The starting design was a 122-residue nanobody directed against a bacterial cysteine methyltransferase, and it sat on a largely helical face of the target. All structures and outcomes described here were computed, so they reflect a model's judgement of the interface and no binding was measured.

Target sequence: MKTEHHSTLHQRIFDLVEAIPAGKVATYGQIGAIVGGCSGRIVGFALASLRYTEDRQVPWQRVINRQGKISLTGPDAALQRALLEDEGVRFDTEGVIDLAEFGWKT

Starting nanobody: QVQLVESGGGLVQAGGSLRLSCAASGLTSGGAIYGWFRQAPGKEREFVAAIRRNGRTVYADSVKGRFTISRDNSKNTQYLQMNSLKPEDTAVYYCAAFDGSYSGGSLLQSYWGQGTQVTVSS

The predicted pose of the binder on its target:
Amino acid sequence: MKTEHHSTLHQRIFDLVEAIPAGKVATYGQIGAIVGGCSGRIVGFALASLRYTEDRQVPWQRVINRQGKISLTGPDAALQRALLEDEGVRFDTEGVIDLAEFGWKT
Amino acid sequence: QVQLVESGGGLVQAGGSLRLSCAASGLTSGGAIYGWFRQAPGKEREFVAAIRRNGRTVYADSVKGRFTISRDNSKNTQYLQMNSLKPEDTAVYYCAAFDGSYSGGSLLQSYWGQGTQVTVSS
């Protein structure tokens, strides 16, 4: 990761998501609120743009919706769940993560 | 245009081994995650294994200890070594490449191979 004097909004979002510890999760809205000046939808858009960011390993799997659920469907959701479970995150029978236990406390 | 081509499938006896390969072309920046999924007849496609660009791996519980995913970045090729095969491993195996991000409930840039049949006879 190279050092920059000025970061775009997307770079600030990525930097914050990179700070989420393994085994913890944050919501799109939580990330937007901490970064300031952006909504959870904008956070989601920025994370989608990561496929164009060379060599950056942002832990996108740690960002979930405000219901404590993975927003993705199908194989992509299965991948995100597997990555989170490997970090020690647990899901209940309805696919919900307990944000009191696993939510990132900033 | 991105293409992923699987090879190495076939018929094998229970307890045997197979090594699947997946060669990628047209993927200019490389994927952040590479993986294998499988689909048995009448079932939904299920996660098998994934490897991140930094080499970290993750496996479905049903294959832990028996399967190993690896990647040769210089050849743009990923591998799935499958040991101690069981009849329940019979499926079409698909390789996949994923960009490292998600947004709004969908993954817009996942790439899939056409699949290779693995049949494990008892």

Residues are numbered sequentially along each chain, without an antibody numbering scheme. Framework residues F37 and W112 rested on target P75, and F47 on target A82. In CDR1, I33 lay against target W60 and L79. In CDR2, R52 hydrogen-bonded to target Q61, and V58 covered target A82, L83 and D86; binder R56 formed a salt bridge with that aspartate but lay near the like charge of target R62. In CDR3, F98 met target D76 and L79, D99 met target R51, and S101 met target A48. Binder Y102 leaned on target W60 and shared a backbone hydrogen bond with target A48. Every edit was made in the nanobody, on the best design so far.

The first step, Q109T in CDR3, was predicted to be damaging. The glutamine had only grazed target R51, and the shorter threonine kept no steady contact. The pose shifted: binder N54 gained packing and a hydrogen bond with target Q57, while Y102 lost its backbone bond to target A48.

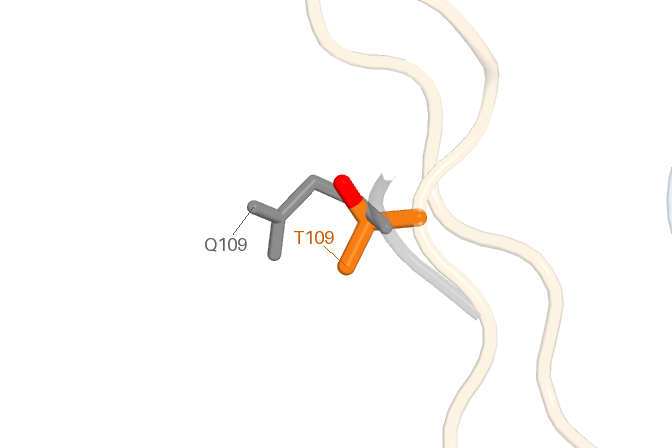
The Q109T site, with no target residue near enough to draw; close-ups show old side chains in gray, new ones in orange and target residues in blue. Dashes in these pictures mark polar contacts in a single prediction; a bond that most other predictions lack is treated as absent in the text.

Step 2 combined A32T, V58H, D99Y and G105S, and was predicted to bind worse. The model could not place it reliably. Histidine put a larger, polar ring where V58 had fitted against target A82, L83 and D86, and tyrosine removed the acid beside target R51. Either could have mattered, but neither was tested alone.

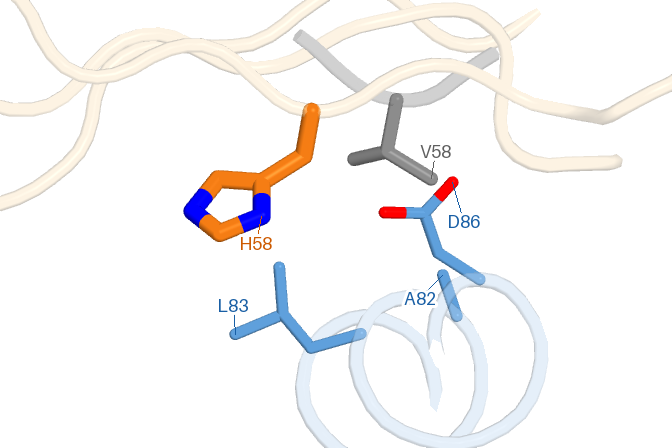
V58H with target A82, L83 and D86.

With S29Q, V58Y, G104E and Q109Y, step 3 was a far poorer predicted binder. Again no dependable pose emerged. Of the replaced residues, only V58 had made substantial contact, so its site on the target helix may have little room for a ring, although the other edits could also be responsible.

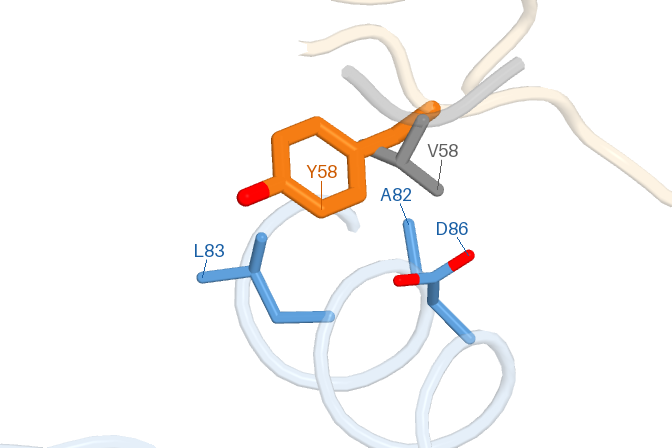
V58Y beside target A82, L83 and D86.

Step 4 introduced R52D, Y102W and Q109T, and was less likely to bind, by the model. Its placement was uncertain. It swapped the arginine that reached target Q61 for a short acid, enlarged the ring that had lain on target W60, and repeated the unfavorable edit from step 1.

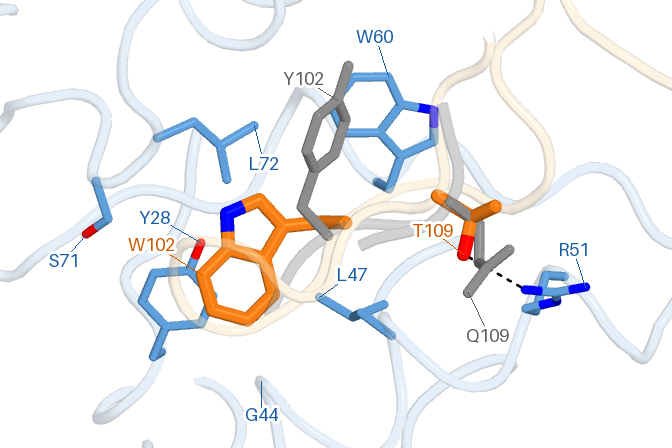
Y102W and Q109T with target residues including Y28, R51, W60 and L72.

The edits of step 5, S29T, Y102T, G104V and Q109N, were predicted to be strongly deleterious. No pose was trustworthy. Threonine could offer little of the tyrosine's surface to target W60, and valine may have restricted the loop where G104 passed target G44.

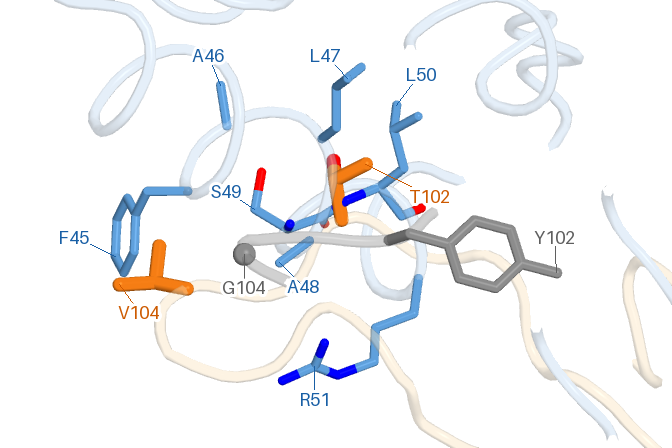
Y102T and G104V, overlaid on the earlier pose, with target F45 through R51.

Step 6, comprising I33L, G100Q, Y102H and G104S, was predicted to bind much worse. It altered both binder residues that had lain on target W60, I33 and Y102, and replaced two CDR3 glycines that had skimmed the target. With no settled pose, the loss could not be traced to one edit.

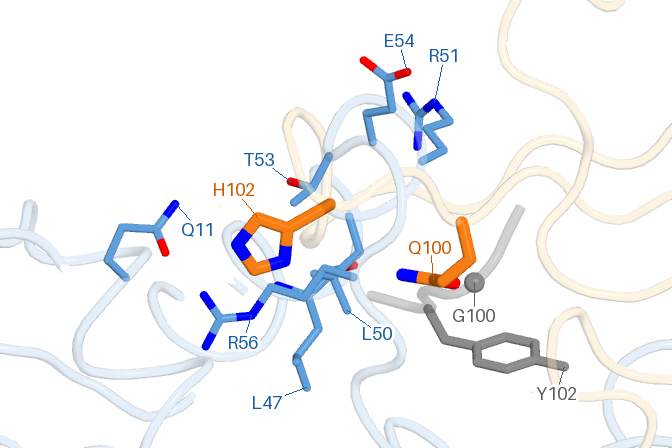
Y102H and G100Q, overlaid on the earlier pose, near target L47, L50, R51 and E54.

In step 7, S29T, R52G, R53F and L108S together were predicted to be highly damaging. The model found no convincing arrangement. Glycine removed the side chain that had bonded to target Q61, whereas the other positions had made faint contact or none that persisted.

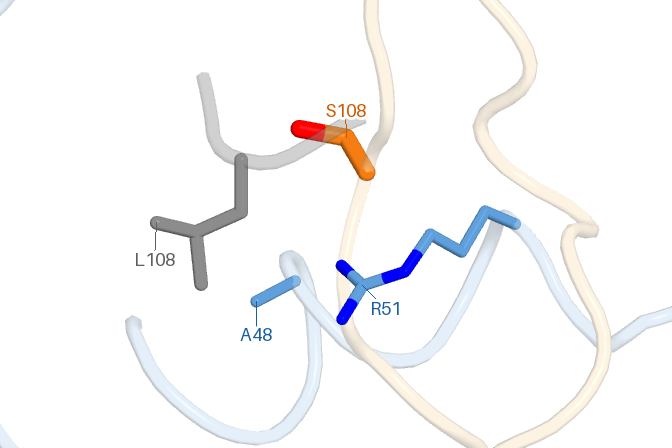
L108S, overlaid on the earlier pose, with target A48 and R51.

Step 8 made Y102W alone and gave a poorer predicted binder. The tyrosine had lain on target W60 with its backbone bonded to target A48, and the tryptophan variant could not be positioned with confidence. The larger ring may not have suited this arrangement of CDR3.

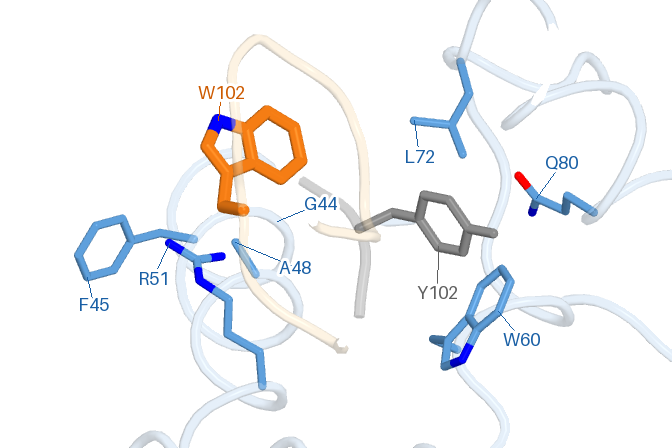
Y102W, overlaid on the earlier pose, near target G44, F45, A48 and W60.

Step 9 changed CDR3 with S101D, S103R, L107P and L108Y, and was far less likely to bind, by the model. Its pose was unresolved. A charge replaced the serine resting on target A48, and a backbone-constraining proline replaced the leucine near target L72. Both were plausible, unproven causes.

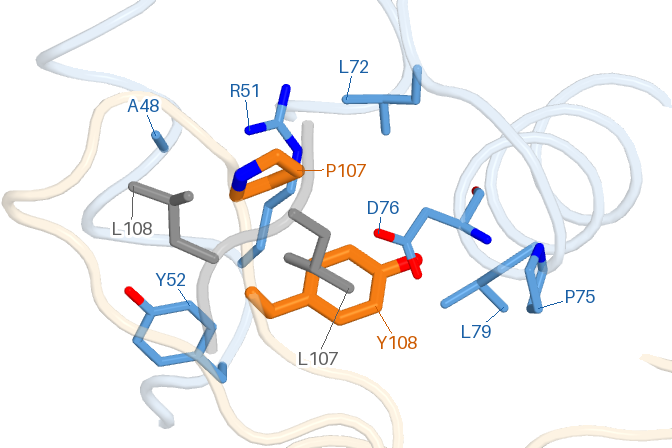
L108Y and L107P with target residues including L72, P75, D76 and L79.

The single edit of step 10, S106Y, was predicted to be deleterious. Serine had brushed target L72, and the much larger tyrosine only brushed target Y28 and L72. Binder N54 settled against target Q57, but Y102 lost its backbone bond to target A48, suggesting that the ring disturbed the loop for little return. The starting design remained the best design so far.

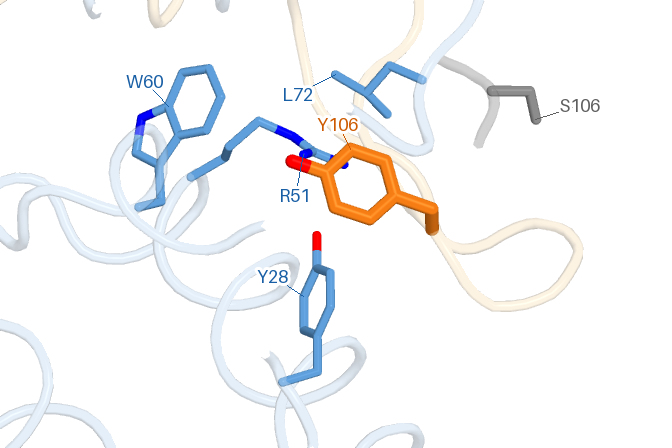
S106Y with target Y28, R51, W60 and L72.

Step 11, G100F, was predicted to bind far better. Glycine had scarcely reached target L50 and R51; phenylalanine packed against both and against target W60, and its backbone hydrogen-bonded to R51. The ring appeared to fill a vacant hydrophobic site formed by leucine, tryptophan and the arginine's aliphatic stem.

The surrounding contacts also rearranged. Binder F37 gained target A78, F98 gained target P75, and Y102 moved to target S49 and Y52, giving up its backbone bond to A48. Binder I33 left target W60, D99 exchanged packing on target R51 for a salt bridge, and L107 now lay on target L47, A48 and W60. Losing the Y102 backbone bond was therefore compatible with a large predicted gain. G100F was carried forward.

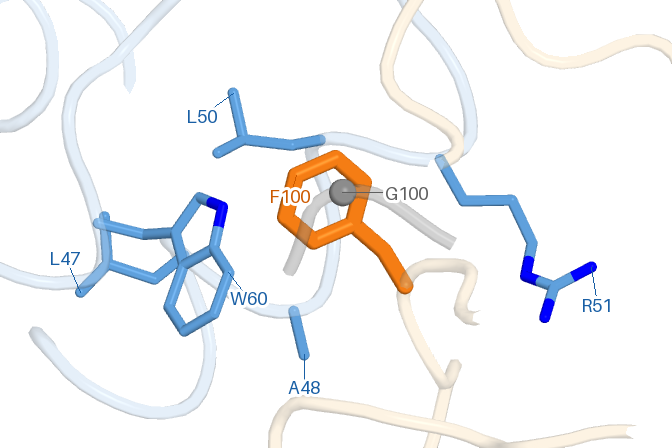
G100F with target L47, A48, L50, R51 and W60.

Step 12 returned to Y102W on this background, where it was predicted to be neutral. Tyrosine had lain on target S49 and Y52, while tryptophan made no lasting contact. The contrast with step 8 suggested that the interface depended less on position 102 once F100 was present. The edit was not retained.

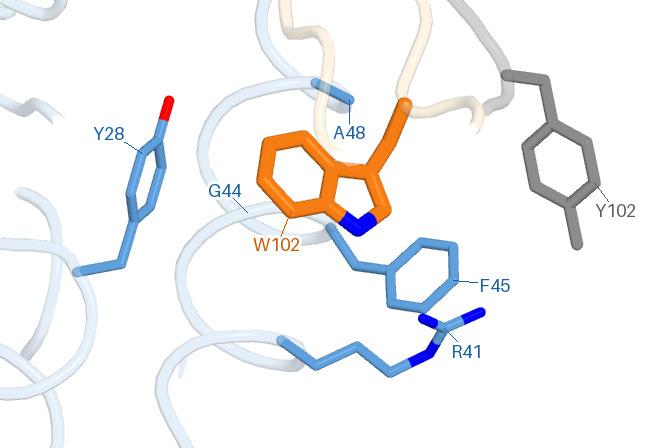
Y102W with target Y28, R41, G44, F45 and A48.

Step 13 applied G30W, I33M, A50Y and R52L, yielding a much poorer predicted binder. No reliable complex was obtained. Large rings replaced small residues near target Q57 and L79, and the branched I33 on target L79 became a flexible methionine. Crowding was possible but could not be confirmed.

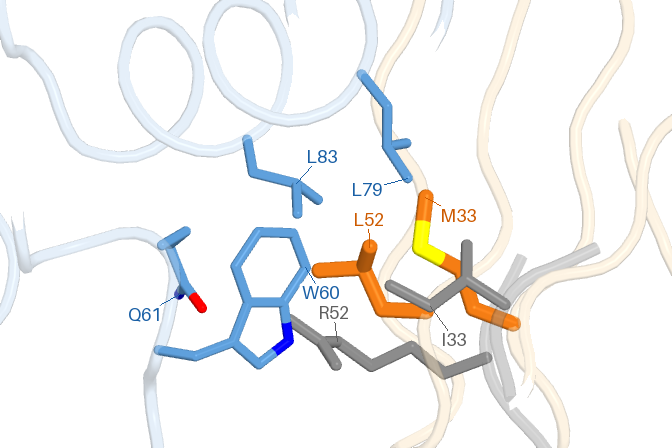
I33M and R52L, overlaid on the earlier pose, with target W60, Q61, L79 and L83.

G30Y, A50R, Y102K and L107A, in step 14, were predicted to be severely damaging. The pose was again uncertain. Alanine removed most of the side chain covering target L47, A48 and W60, and arginine introduced a charge near hydrophobic target L79. Either change could have undermined a nonpolar surface.

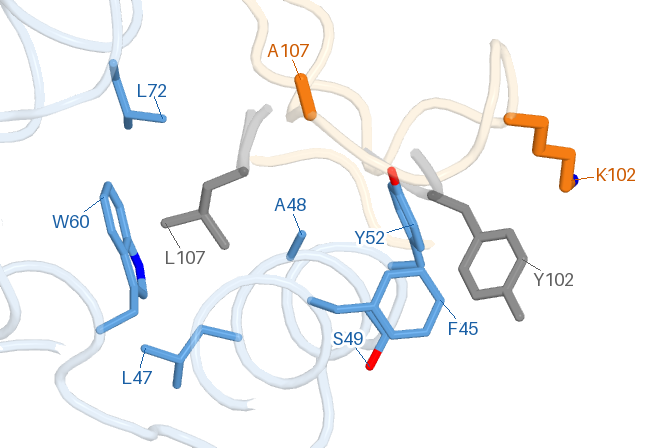
L107A and Y102K with target residues including L47, A48, Y52 and W60.

Step 15 combined R52W, F98V, D99G and Y102Q, and was predicted to bind far worse. The model gave no firm placement. Valine shrank the side chain spanning target P75, D76 and L79, and glycine eliminated the salt bridge to target R51, though their separate costs were unknown.

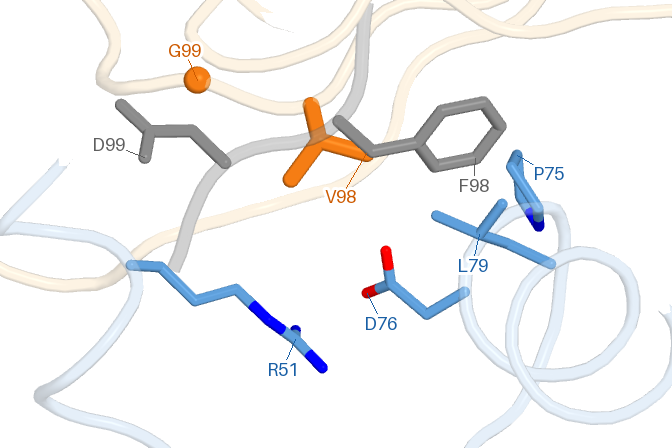
F98V and D99G with target R51, P75, D76 and L79.

With S29Y, R56W, F100D and S110K, step 16 was much less likely to bind, by the model. It too lacked a credible pose. Aspartate replaced the ring on target L50, R51 and W60, a likely contributor given step 11. R56W also removed the salt bridge to target D86.

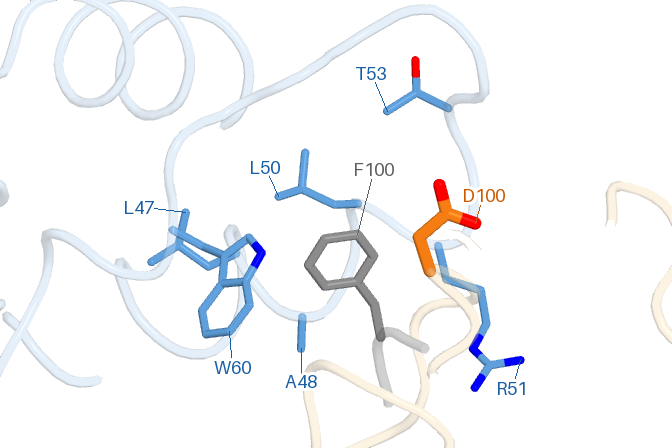
F100D, overlaid on the earlier pose, with target residues including L50, R51 and W60.

Step 17 brought together Y102W, S106Q and L107F, and was predicted to be advantageous. Binder F107 kept the leucine's contacts with target L47, A48 and W60 and extended to target Y28 and L72. Where serine had made only glancing contacts, Q106 lay on target L72 and hydrogen-bonded to the backbone of target S71. Binder W102 moved from the tyrosine's site to target G44, F45 and A48. Elsewhere, I33 regained target W60, and S29 packed on target R51 and bonded to its backbone.

Because Y102W alone had been neutral on this background, the broader ring at 107 and the longer polar side chain at 106 were the likelier sources of the gain, although the edits may have cooperated. All three were carried forward.

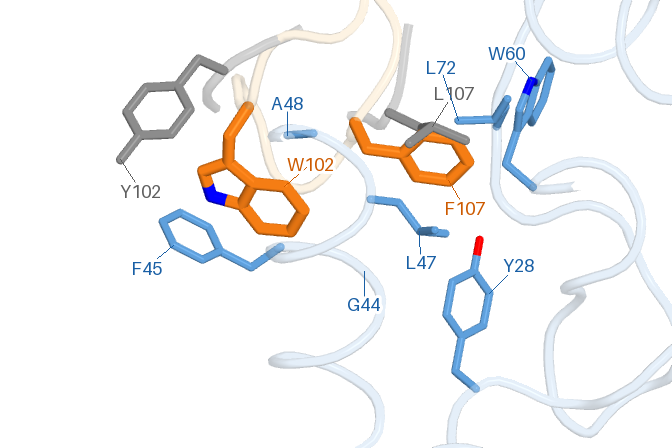
L107F and Y102W with target Y28, G44, F45, L47, A48, W60 and L72.

Step 18, with G31N, Y34L, S101I and S110T, was a better predicted binder. In CDR1, G31 had only skimmed target L50 and R51; asparagine hydrogen-bonded to the L50 backbone and to target Q57, and lay against target E54. In CDR3, S110 had grazed target D76, whereas threonine bonded to it and packed on target P75, as suits a side chain with both hydroxyl and methyl groups. Binder L34 still made no steady contact, and I101 remained marginal to target A48 and R51.

Target E54 also gained a hydrogen bond from the binder G30 backbone, plus packing and a salt bridge from binder R53. Binder N54 lost its bond to target Q57, and L108 left target L72. The contacts pointed to N31 and T110, but no variant isolated them. All four edits were kept.

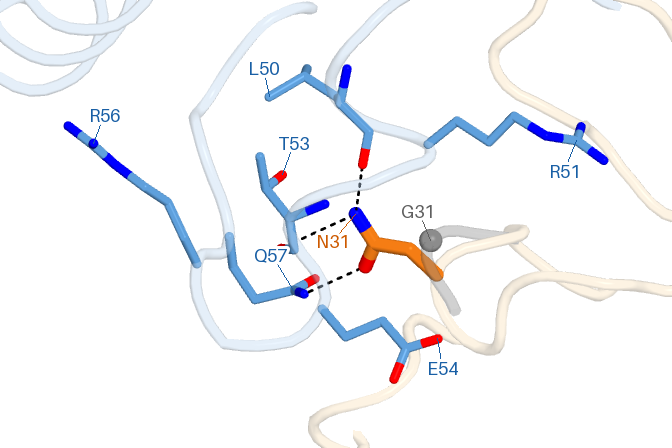
G31N with target L50, R51, T53, E54, R56 and Q57.

The best design overall thus carried G31N, Y34L, G100F, S101I, Y102W, S106Q, L107F and S110T. It had a confidently modelled interface and was predicted to bind far better than the start.

Final nanobody: QVQLVESGGGLVQAGGSLRLSCAASGLTSGNAILGWFRQAPGKEREFVAAIRRNGRTVYADSVKGRFTISRDNSKNTQYLQMNSLKPEDTAVYYCAAFDFIWSGGQFLQTYWGQGTQVTVSS

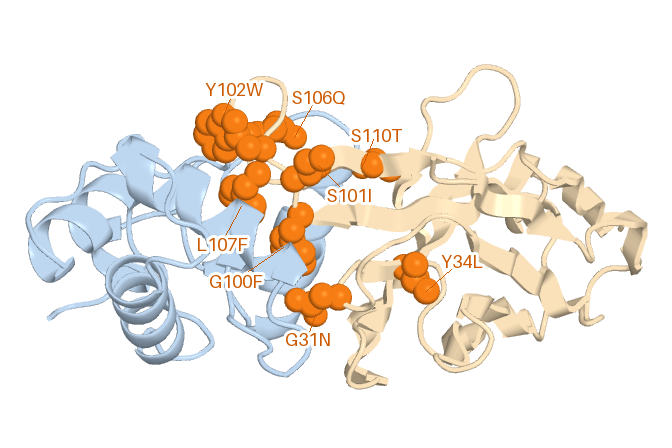
The final complex, with the target in pale blue, the nanobody in pale orange and side chains that differ from the start as orange spheres.

For this target, the predictions favor hydrophobic coverage of the surface around target L47, A48, L50 and W60. Phenylalanine at binder position 100 had the clearest support, and F107 extended the patch toward target Y28 and L72. They also favor retaining binder I33, F37, F47, V58, F98 and W112 along the target stretch from P75 to D86, although that rests on contacts and combined edits only.

Around this core, the favored design used polar side chains with specific partners: binder N31 with target L50 and Q57, R52 with target Q61, R53 with target E54, D99 with target R51, Q106 with the target loop at S71 to T73, and T110 with target D76. Added bulk was not enough in itself, since tyrosine at 106 was predicted to be damaging, as was tryptophan at 102 before F100 was present. The predictions also disfavor threonine at 109 on the starting background. Less certainly, they argue against rings at 58, charge at 50 or 100, and smaller side chains at 98 or 107.